The target was a helix-turn-helix domain-containing protein from Paenibacillus.

Target sequence: MYLCNVAIRHCLSPAILNKGGVHLPQSASNRILFGELINQRRNELDLKLKHIAKFCGVSTNFISLVERGLKSPRDEVISKLAEILELDENSLFEMLDKIPPSINSVINEHDGFRELLGELSKKVKDEKLRNQLYVEVYDVYVDFLKRNNLE

Starting binder sequence: NSEEVKFLYTLAAVFQDGAQSPNPEERRLFRRLIRILIRFLRQTLEGGGAASAEDAEAMELLAQYLEELLAELEAEDQQQ

Backbone model:
Amino acid sequence: MYLCNVAIRHCLSPAILNKGGVHLPQSASNRILFGELINQRRNELDLKLKHIAKFCGVSTNFISLVERGLKSPRDEVISKLAEILELDENSLFEMLDKIPPSINSVINEHDGFRELLGELSKKVKDEKLRNQLYVEVYDVYVDFLKRNNLE
Amino acid sequence: NSEEVKFLYTLAAVFQDGAQSPNPEERRLFRRLIRILIRFLRQTLEGGGAASAEDAEAMELLAQYLEELLAELEAEDQQQ
């Protein structure tokens, strides 16, 4: 019964949402775009939800919710998704405004680097801005390695 | 995944973020919108109004998710 499509669109329309000053939050946009990429890539590789779920150690419902933009997976799941879907791990973390594990590894292995980042972050208390700072510093490091053939 | 189901999931994504807003009036509004969406999903599923079995499964998953989400959020409010 498709009867209530018009009523639902009226009650839940953008005009009603804008009445409260609401727009699509960046976090919801990020999850939706992430999920669309995951879904598109899974279909390109002709993989089923159950194969992804088993590989990631989660339920098929969880993968479906991730693909549909309702859930943001935890770091371990993001890394496993990158592996089975043959996507760049750092790019997936960045889509969700998260620090990639490779950046955390470098920070933890180098006391001087960790101290520098800590000093640079003293003025930035907002977690989201701090995470962005860490990603930007890592990008400079990666570019440096590339320019010097140290990859 | 029909365009209609995709639209319902997009609404749910927006509503769940608003339902956790630091603004109490915004939280109340979006939690009410979630209840309306759940009612629509449940009525559609009961009436056989889904366009396909795949759509029905997607709508069932969404309804279950939203019901669990509301229960969790309301339990958190009672603790605080």

Nothing was measured: every structure and outcome described here is a computed prediction.

## Mutant 1

The binder received arginine in place of Tyr65, a helix 3 residue that lay against target Leu65, Leu70 and Lys71 and hydrogen-bonded to the Leu70 backbone. Predicted binding was greatly diminished, and the starting design remained the incumbent. No reliable pose emerged; a flexible, charged chain probably suited the target's leucines less well than a ring.

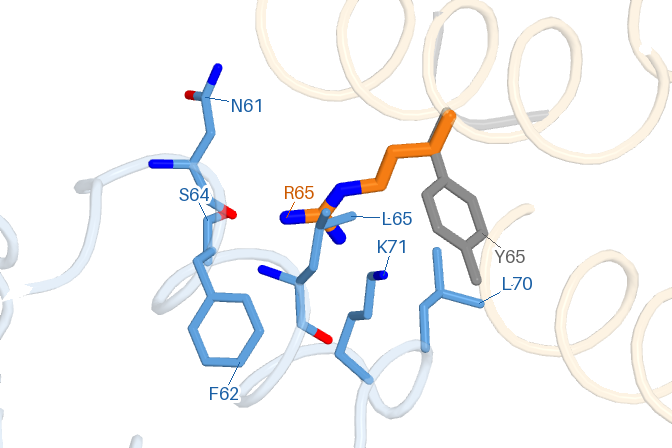
Arginine (new, orange) in place of binder Tyr65 (old, gray) is overlaid on the earlier pose near target Leu65, Leu70 and Lys71 (blue). Only one of the repeated predictions is pictured each time, with dashes for its possible hydrogen bonds; the text goes by what most predictions agree on, which may be fewer bonds.

## Mutant 2

This mutant had serine in place of Phe7, histidine in place of Phe15 and serine in place of Ala51. On helix 1, Phe7 grazed target Arg9 and Phe15 rested on target Leu12; the loop alanine had no lasting contact. Modelled binding was much weaker than the incumbent's. The binder could not be placed reliably. Lost hydrophobic surface was a plausible cause, though no mutation was isolated.

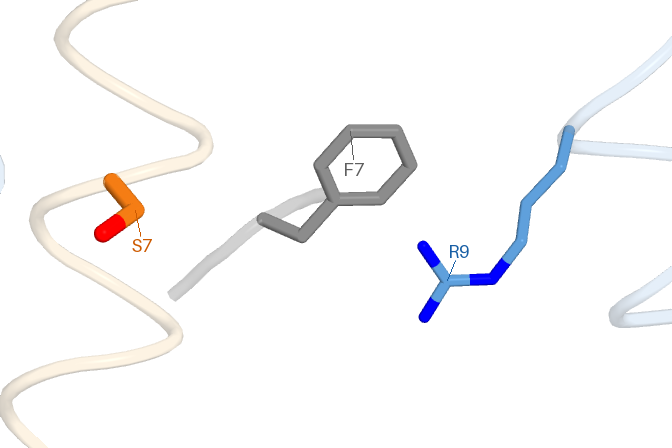
Serine in place of binder Phe7 is overlaid on the earlier pose beside target Arg9.

## Mutant 3

Helix 1 received leucine in place of Val14, which touched target Leu24, and methionine in place of Gln16, which hydrogen-bonded to the backbone of target Leu70. In the prediction, this looked like a worse binder than the incumbent. Leu14 still met target Leu24, while Met16 lay against target Leu70 without the hydrogen bond. That loss, or the larger leucine, may have outweighed new contacts from binder Asp17 to target Pro25 and Ala28.

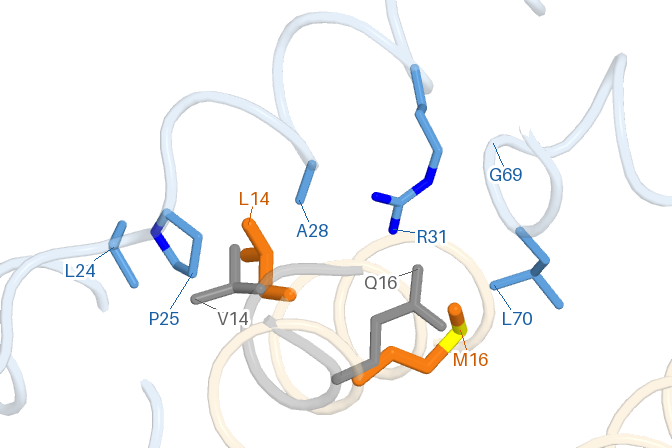
Leucine and methionine in place of binder Val14 and Gln16 appear with target Leu24 and Leu70.

## Mutant 4

The mutations were arginine in place of Phe15, tyrosine in place of Leu37 on helix 2, and threonine in place of loop residue Gly49. Of the old residues, only Phe15 had a steady partner, target Leu12. Together they were predicted to disfavor binding strongly. No dependable pose was found. As in mutant 2, a polar residue at position 15 may have been a poor match for leucine.

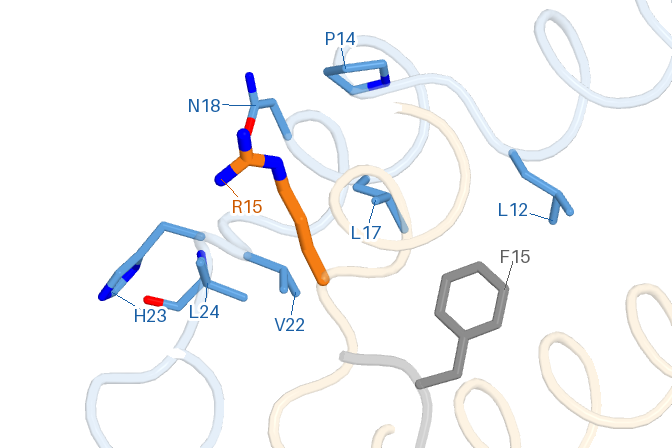
Arginine in place of binder Phe15 is overlaid on the earlier pose near target Leu12 and Leu24.

## Mutant 5

This mutant carried glycine in place of Ala12, phenylalanine in place of Leu33 and phenylalanine in place of Leu61, one on each helix. Ala12 brushed target Leu70, Leu33 brushed target Leu12, and Leu61 sat against target Asn61 and Leu65. It was expected to bind far more weakly than the incumbent. Its placement was uncertain; glycine may have loosened helix 1, or the rings may have crowded their neighbors.

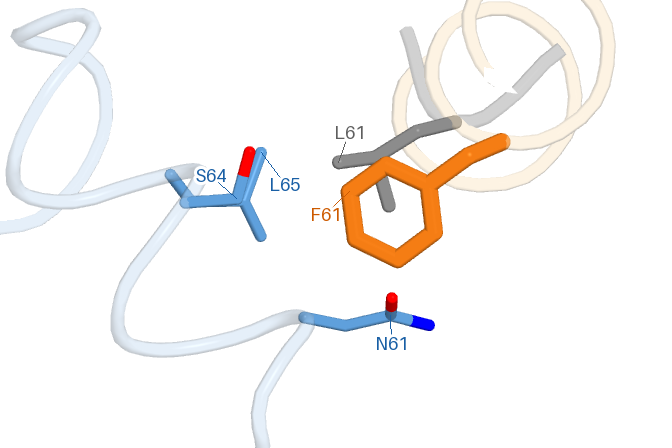
Phenylalanine in place of binder Leu61 is overlaid on the earlier pose near target Asn61, Ser64 and Leu65.

## Mutant 6

Helix 2 received methionine in place of Leu29, which had no consistent target contact. The computed effect was to strengthen binding, and this mutant became the incumbent. Met29 had no steady partner at this stage either, so the contacts did not explain the gain.

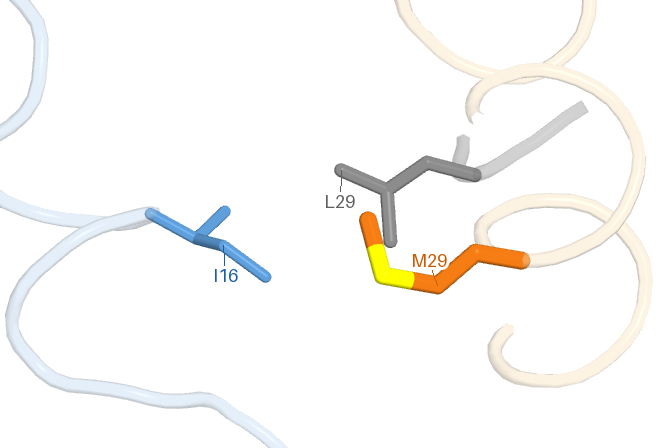
Methionine in place of binder Leu29 appears with target Ile16.

## Mutant 7

The binder received isoleucine in place of Thr10, tyrosine in place of Gly18 and histidine in place of Tyr65. On helix 1, Thr10 skimmed target Leu24 and Ile32, and Gly18 had no regular partner; Tyr65 covered target Leu65, Leu70 and Lys71. Predicted binding was enhanced, and all three mutations were carried forward.

Tyr18 lay against target Val22 and Pro25 and hydrogen-bonded to the backbone of target His23, while binder Asp17 also reached that proline. His65 kept the old packing without the backbone hydrogen bond. Ile10 made no lasting contact, and binder Lys6 lost its salt bridge to target Glu36. The new grip on the target loop seemed the likeliest benefit, but was not tested alone.

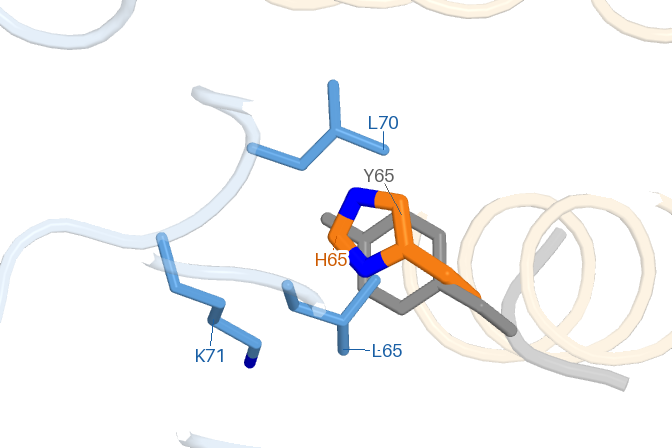
Histidine in place of binder Tyr65 appears with target Leu65, Leu70 and Lys71.

## Mutant 8

Next came phenylalanine in place of Tyr18, which held the target's Val22–Pro25 loop, and methionine in place of His65, which covered target Leu65, Leu70 and Lys71. Modelled binding was weaker than the incumbent's. Both residues preserved the packing, but Phe18, lacking a hydroxyl, lost the hydrogen bond to target His23. This suggested that the bond mattered, although removing the ring at position 65 could also have contributed.

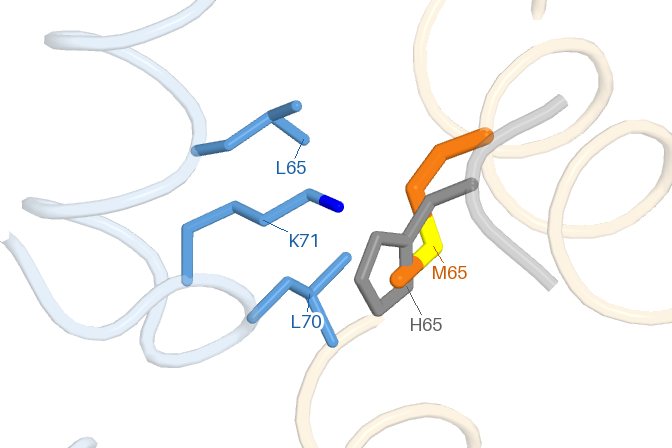
Methionine in place of binder His65 appears with target Leu65, Leu70 and Lys71.

## Mutant 9

This mutant had arginine in place of Ala13, leucine in place of Phe30 and phenylalanine in place of Leu61. Ala13, on helix 1, lightly touched target Ala28, Arg31, Ile32, Gly69 and Leu70. Phe30, on helix 2, met target Val22, and Leu61 met target Asn61 and Leu65. As modelled, it looked like a far worse binder than the incumbent. No trustworthy pose emerged; crowding at position 13 or 61 was one possible reason.

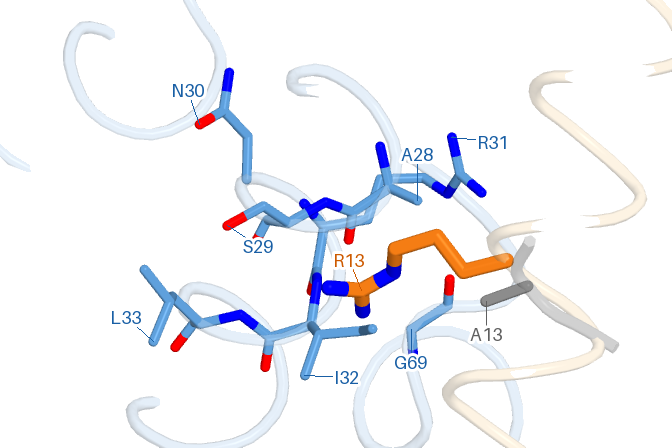
Arginine in place of binder Ala13 is overlaid on the earlier pose near target Ala28, Arg31 and Ile32.

## Mutant 10

Helix 3 received glutamine in place of Leu61, the neighbor of target Asn61 and Leu65. This interface mutation was predicted to disfavor binding strongly. Gln61 still touched target Leu65 and hydrogen-bonded to target Asn61, Ser64 and Arg68, while binder Asp17 lost contact with target Pro25. An amide must give up bonds to water to form such contacts, so they probably failed to repay the loss of leucine's hydrophobic surface.

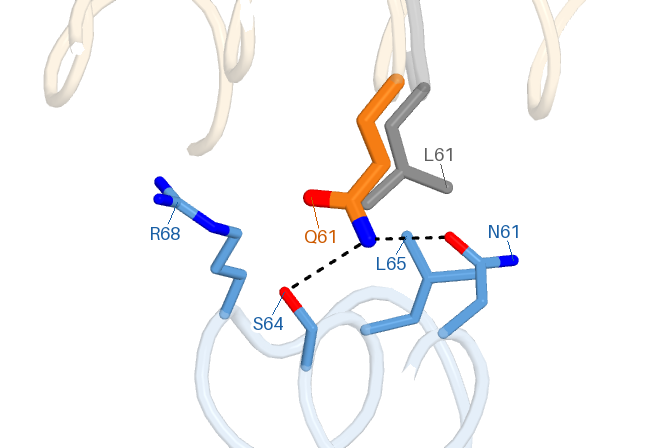
Glutamine in place of binder Leu61 appears with target Asn61, Ser64, Leu65 and Arg68.

## Mutant 11

The mutations were valine in place of Gln16 and asparagine in place of Asp17. Gln16 bonded to the backbone of target Leu70. Asp17 touched target Pro25, hydrogen-bonded to target Ser27 and the Ala28 backbone, and formed a salt bridge with target Arg31. The mutant was expected to bind much more weakly than the incumbent. Its pose was unresolved; losing the glutamine amide, the aspartate charge or both could have been responsible.

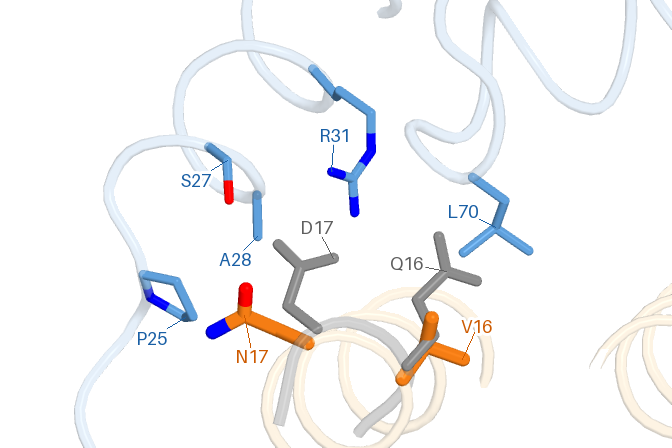
Valine and asparagine in place of binder Gln16 and Asp17 are overlaid on the earlier pose near target Arg31 and Leu70.

## Mutant 12

The binder received valine in place of Phe7, which by then rested on target Ser13, and phenylalanine in place of Leu62, a helix 3 residue that grazed target Leu70. The computed effect was to weaken binding greatly. No reliable complex was obtained. Valine's modest helix propensity or the extra bulk at position 62 might have been the cause.

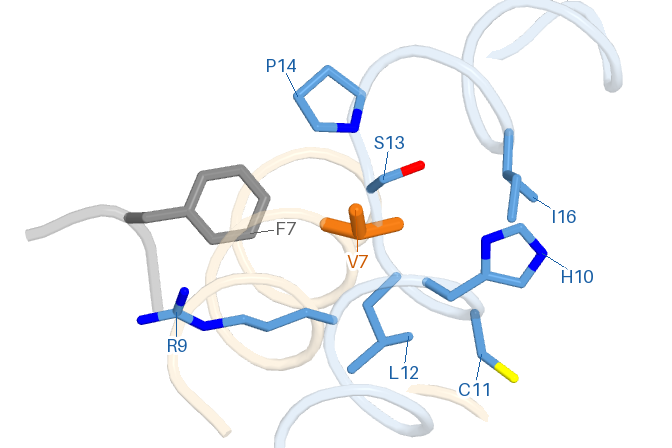
Valine in place of binder Phe7 is overlaid on the earlier pose near target Leu12 and Ser13.

## Mutant 13

This mutant carried aspartate in place of Asn1, which hydrogen-bonded to target Arg68 from the binder's N-terminus, and serine in place of Leu33, which brushed target Leu12. Predicted binding was enhanced, making this the incumbent.

Asp1 formed a salt bridge with target Arg68, and Ser33 hydrogen-bonded to the backbone of target Cys11. The pose shifted: binder Glu4 and Phe7 gained target Cys4, Phe7 also reached target Ile8, and binder Phe40 left target Asn5 and Ile8. The charge pairing, the serine hydroxyl or the new seating could each have helped.

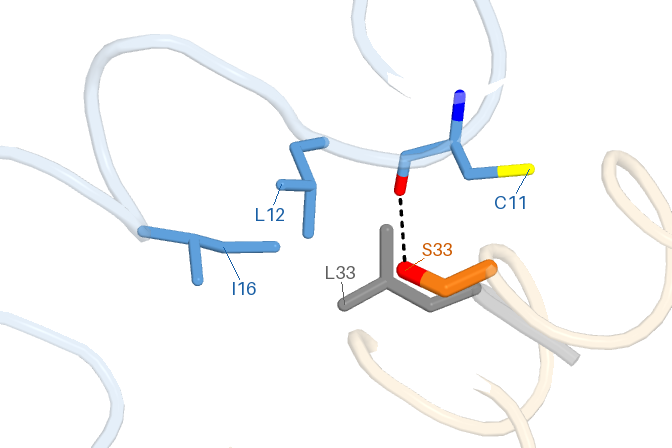
Serine in place of binder Leu33 appears with target Cys11, Leu12 and Ile16.

## Mutant 14

Helix 2 received tyrosine in place of Phe40, which now lay against target Leu3, Val6 and Ala7. Modelled binding was about the same, and the incumbent stood. The binder shifted, bringing Tyr40 to target Asn5 and Ile8. Binder Phe7 lost target Ile8, and binder Phe15 and Ser33 lost target Cys11. The target's N-terminal helix apparently accepted more than one arrangement.

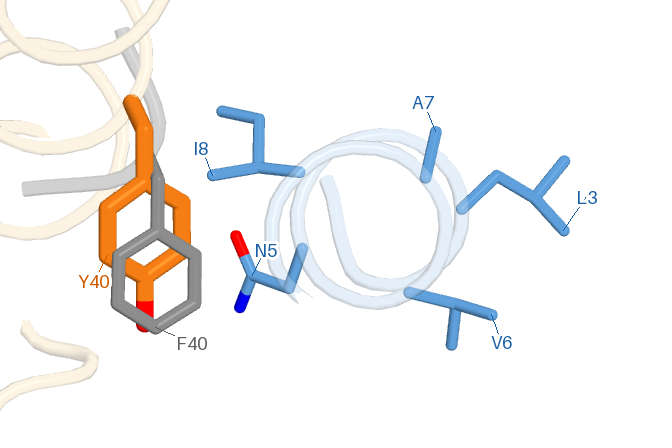
Tyrosine in place of binder Phe40 appears with target Leu3, Asn5, Val6, Ala7 and Ile8.

## Mutant 15

The binder received leucine in place of Ala13, whose methyl group lay just within reach of target Ala28, Arg31, Ile32, Gly69 and Leu70. This was predicted to disfavor binding heavily. Leu13 pressed against all of these except the arginine, but binder Val14 lost target Pro25, and binder Asp17 lost its bond to target Ala28. The larger side chain probably wedged helix 1 away from its partners.

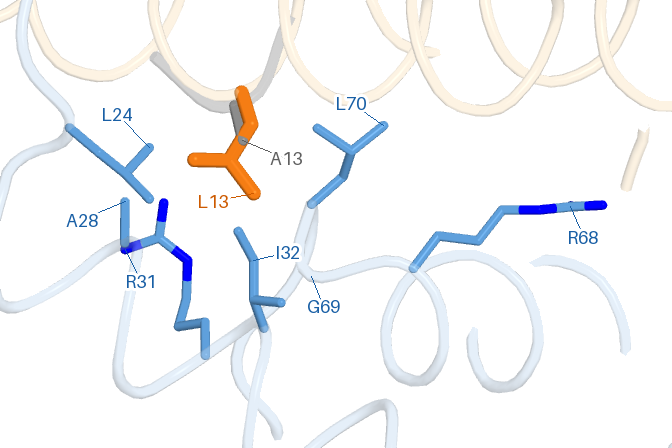
Leucine in place of binder Ala13 appears with target Ala28, Ile32, Gly69 and Leu70.

## Mutant 16

Helix 1 received tyrosine in place of Asp17, the partner of target Pro25, Ser27, Ala28 and Arg31. The mutant was expected to bind far more weakly than the incumbent. It could not be positioned with confidence. A bulky, neutral ring presumably could not reproduce the salt bridge and hydrogen bonds of a compact carboxylate.

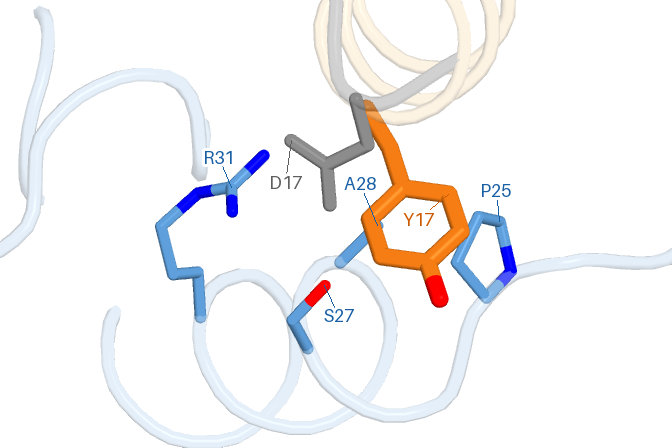
Tyrosine in place of binder Asp17 is overlaid on the earlier pose near target Pro25, Ser27, Ala28 and Arg31.

## Mutant 17

The mutations were phenylalanine in place of Tyr9, which lay on helix 1 against target Arg68 and Leu70, and tyrosine in place of Phe40, which met target Leu3, Val6 and Ala7. Their computed effect was to leave binding roughly as it was, and neither was kept. Phe9 retained the same partners, suggesting that the ring mattered more than the hydroxyl. Tyr40 this time touched target Cys4.

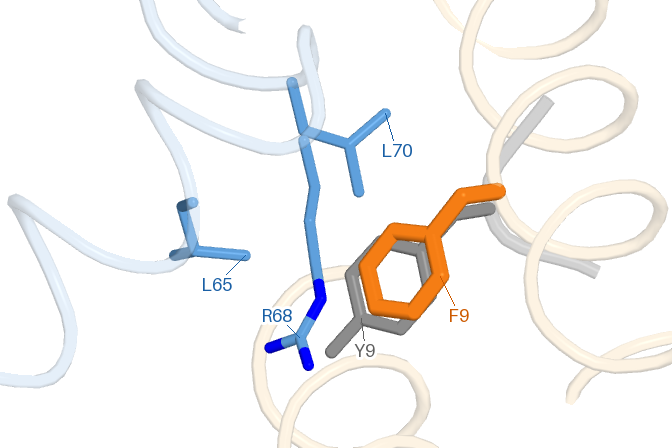
Phenylalanine in place of binder Tyr9 appears with target Leu65, Arg68 and Leu70.

## Mutant 18

This mutant had threonine in place of Phe7, glutamate in place of Ala51 and alanine in place of Gln78 on helix 3. Only Phe7 had steady partners, target Cys4 and Ile8. Predicted binding was essentially preserved, and the incumbent stayed. Thr7 kept only target Cys4, and the other new residues made no lasting contact. A ring at position 7 thus seemed dispensable in this pose.

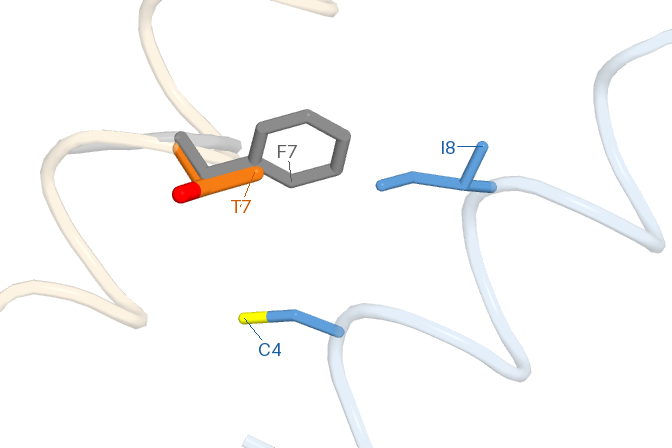
Threonine in place of binder Phe7 appears with target Cys4 and Ile8.

## Mutant 19

The binder received only arginine in place of Ala13, the small residue facing target Ala28, Arg31, Ile32, Gly69 and Leu70. Modelled binding was much weaker than the incumbent's. Arg13 lay against target Ile32 and Leu70 and bonded to the backbone of target Arg68. However, binder Val14 lost target Pro25, and binder Asp17 lost its hydrogen bonds to target Ser27 and Ala28. Since leucine had done similar damage, size was the likely problem.

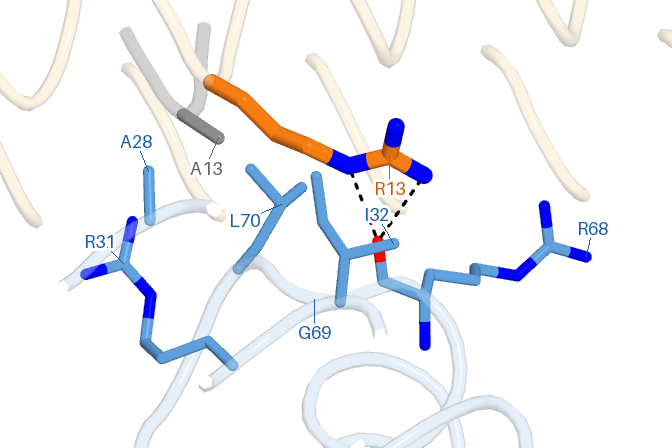
Arginine in place of binder Ala13 appears with target Ile32, Arg68 and Leu70.

## The resulting design

The best design was mutant 13, predicted to bind far better than the start. It carried aspartate in place of Asn1, isoleucine in place of Thr10, tyrosine in place of Gly18, methionine in place of Leu29, serine in place of Leu33 and histidine in place of Tyr65. Its interface was modelled with confidence, and binder Met29 now rested on target Ile16.

Final binder sequence: DSEEVKFLYILAAVFQDYAQSPNPEERRMFRRSIRILIRFLRQTLEGGGAASAEDAEAMELLAQHLEELLAELEAEDQQQ

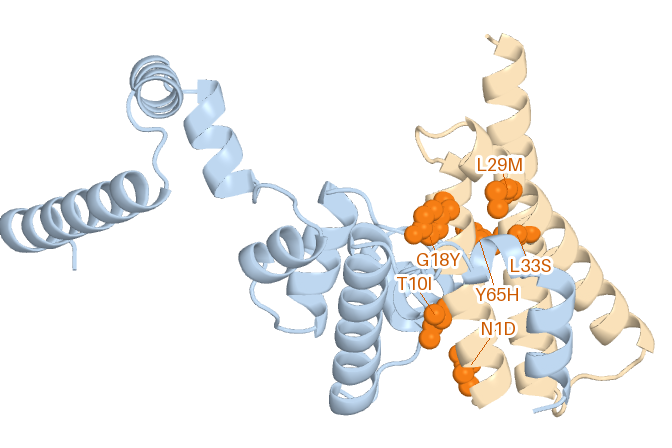
The final complex is shown with the target pale blue, the binder pale orange and the mutated side chains as orange spheres.

The predictions favored an interface centered on binder helix 1: a small alanine at position 13, aspartate at 17 to pair with target Arg31, and probably tyrosine at 18 to grip the target's Val22–Pro25 loop. Combined mutations suggested, less firmly, an aromatic ring at 9, a hydrophobic residue at 15 and glutamine at 16 for the backbone of target Leu70. On helix 3, they favored leucine at 61 and probably a ring at 65 over the target's leucines. Binder Met29 helped, as did Asp1 and Ser33 together, while positions 7 and 40 allowed some variation.

The changes to avoid, by the same predictions, were bulk at binder position 13, loss of the carboxylate at 17, polar glutamine at 61 and arginine at 65. Extra contacts at one position did not pay when they came at the expense of the fit around it.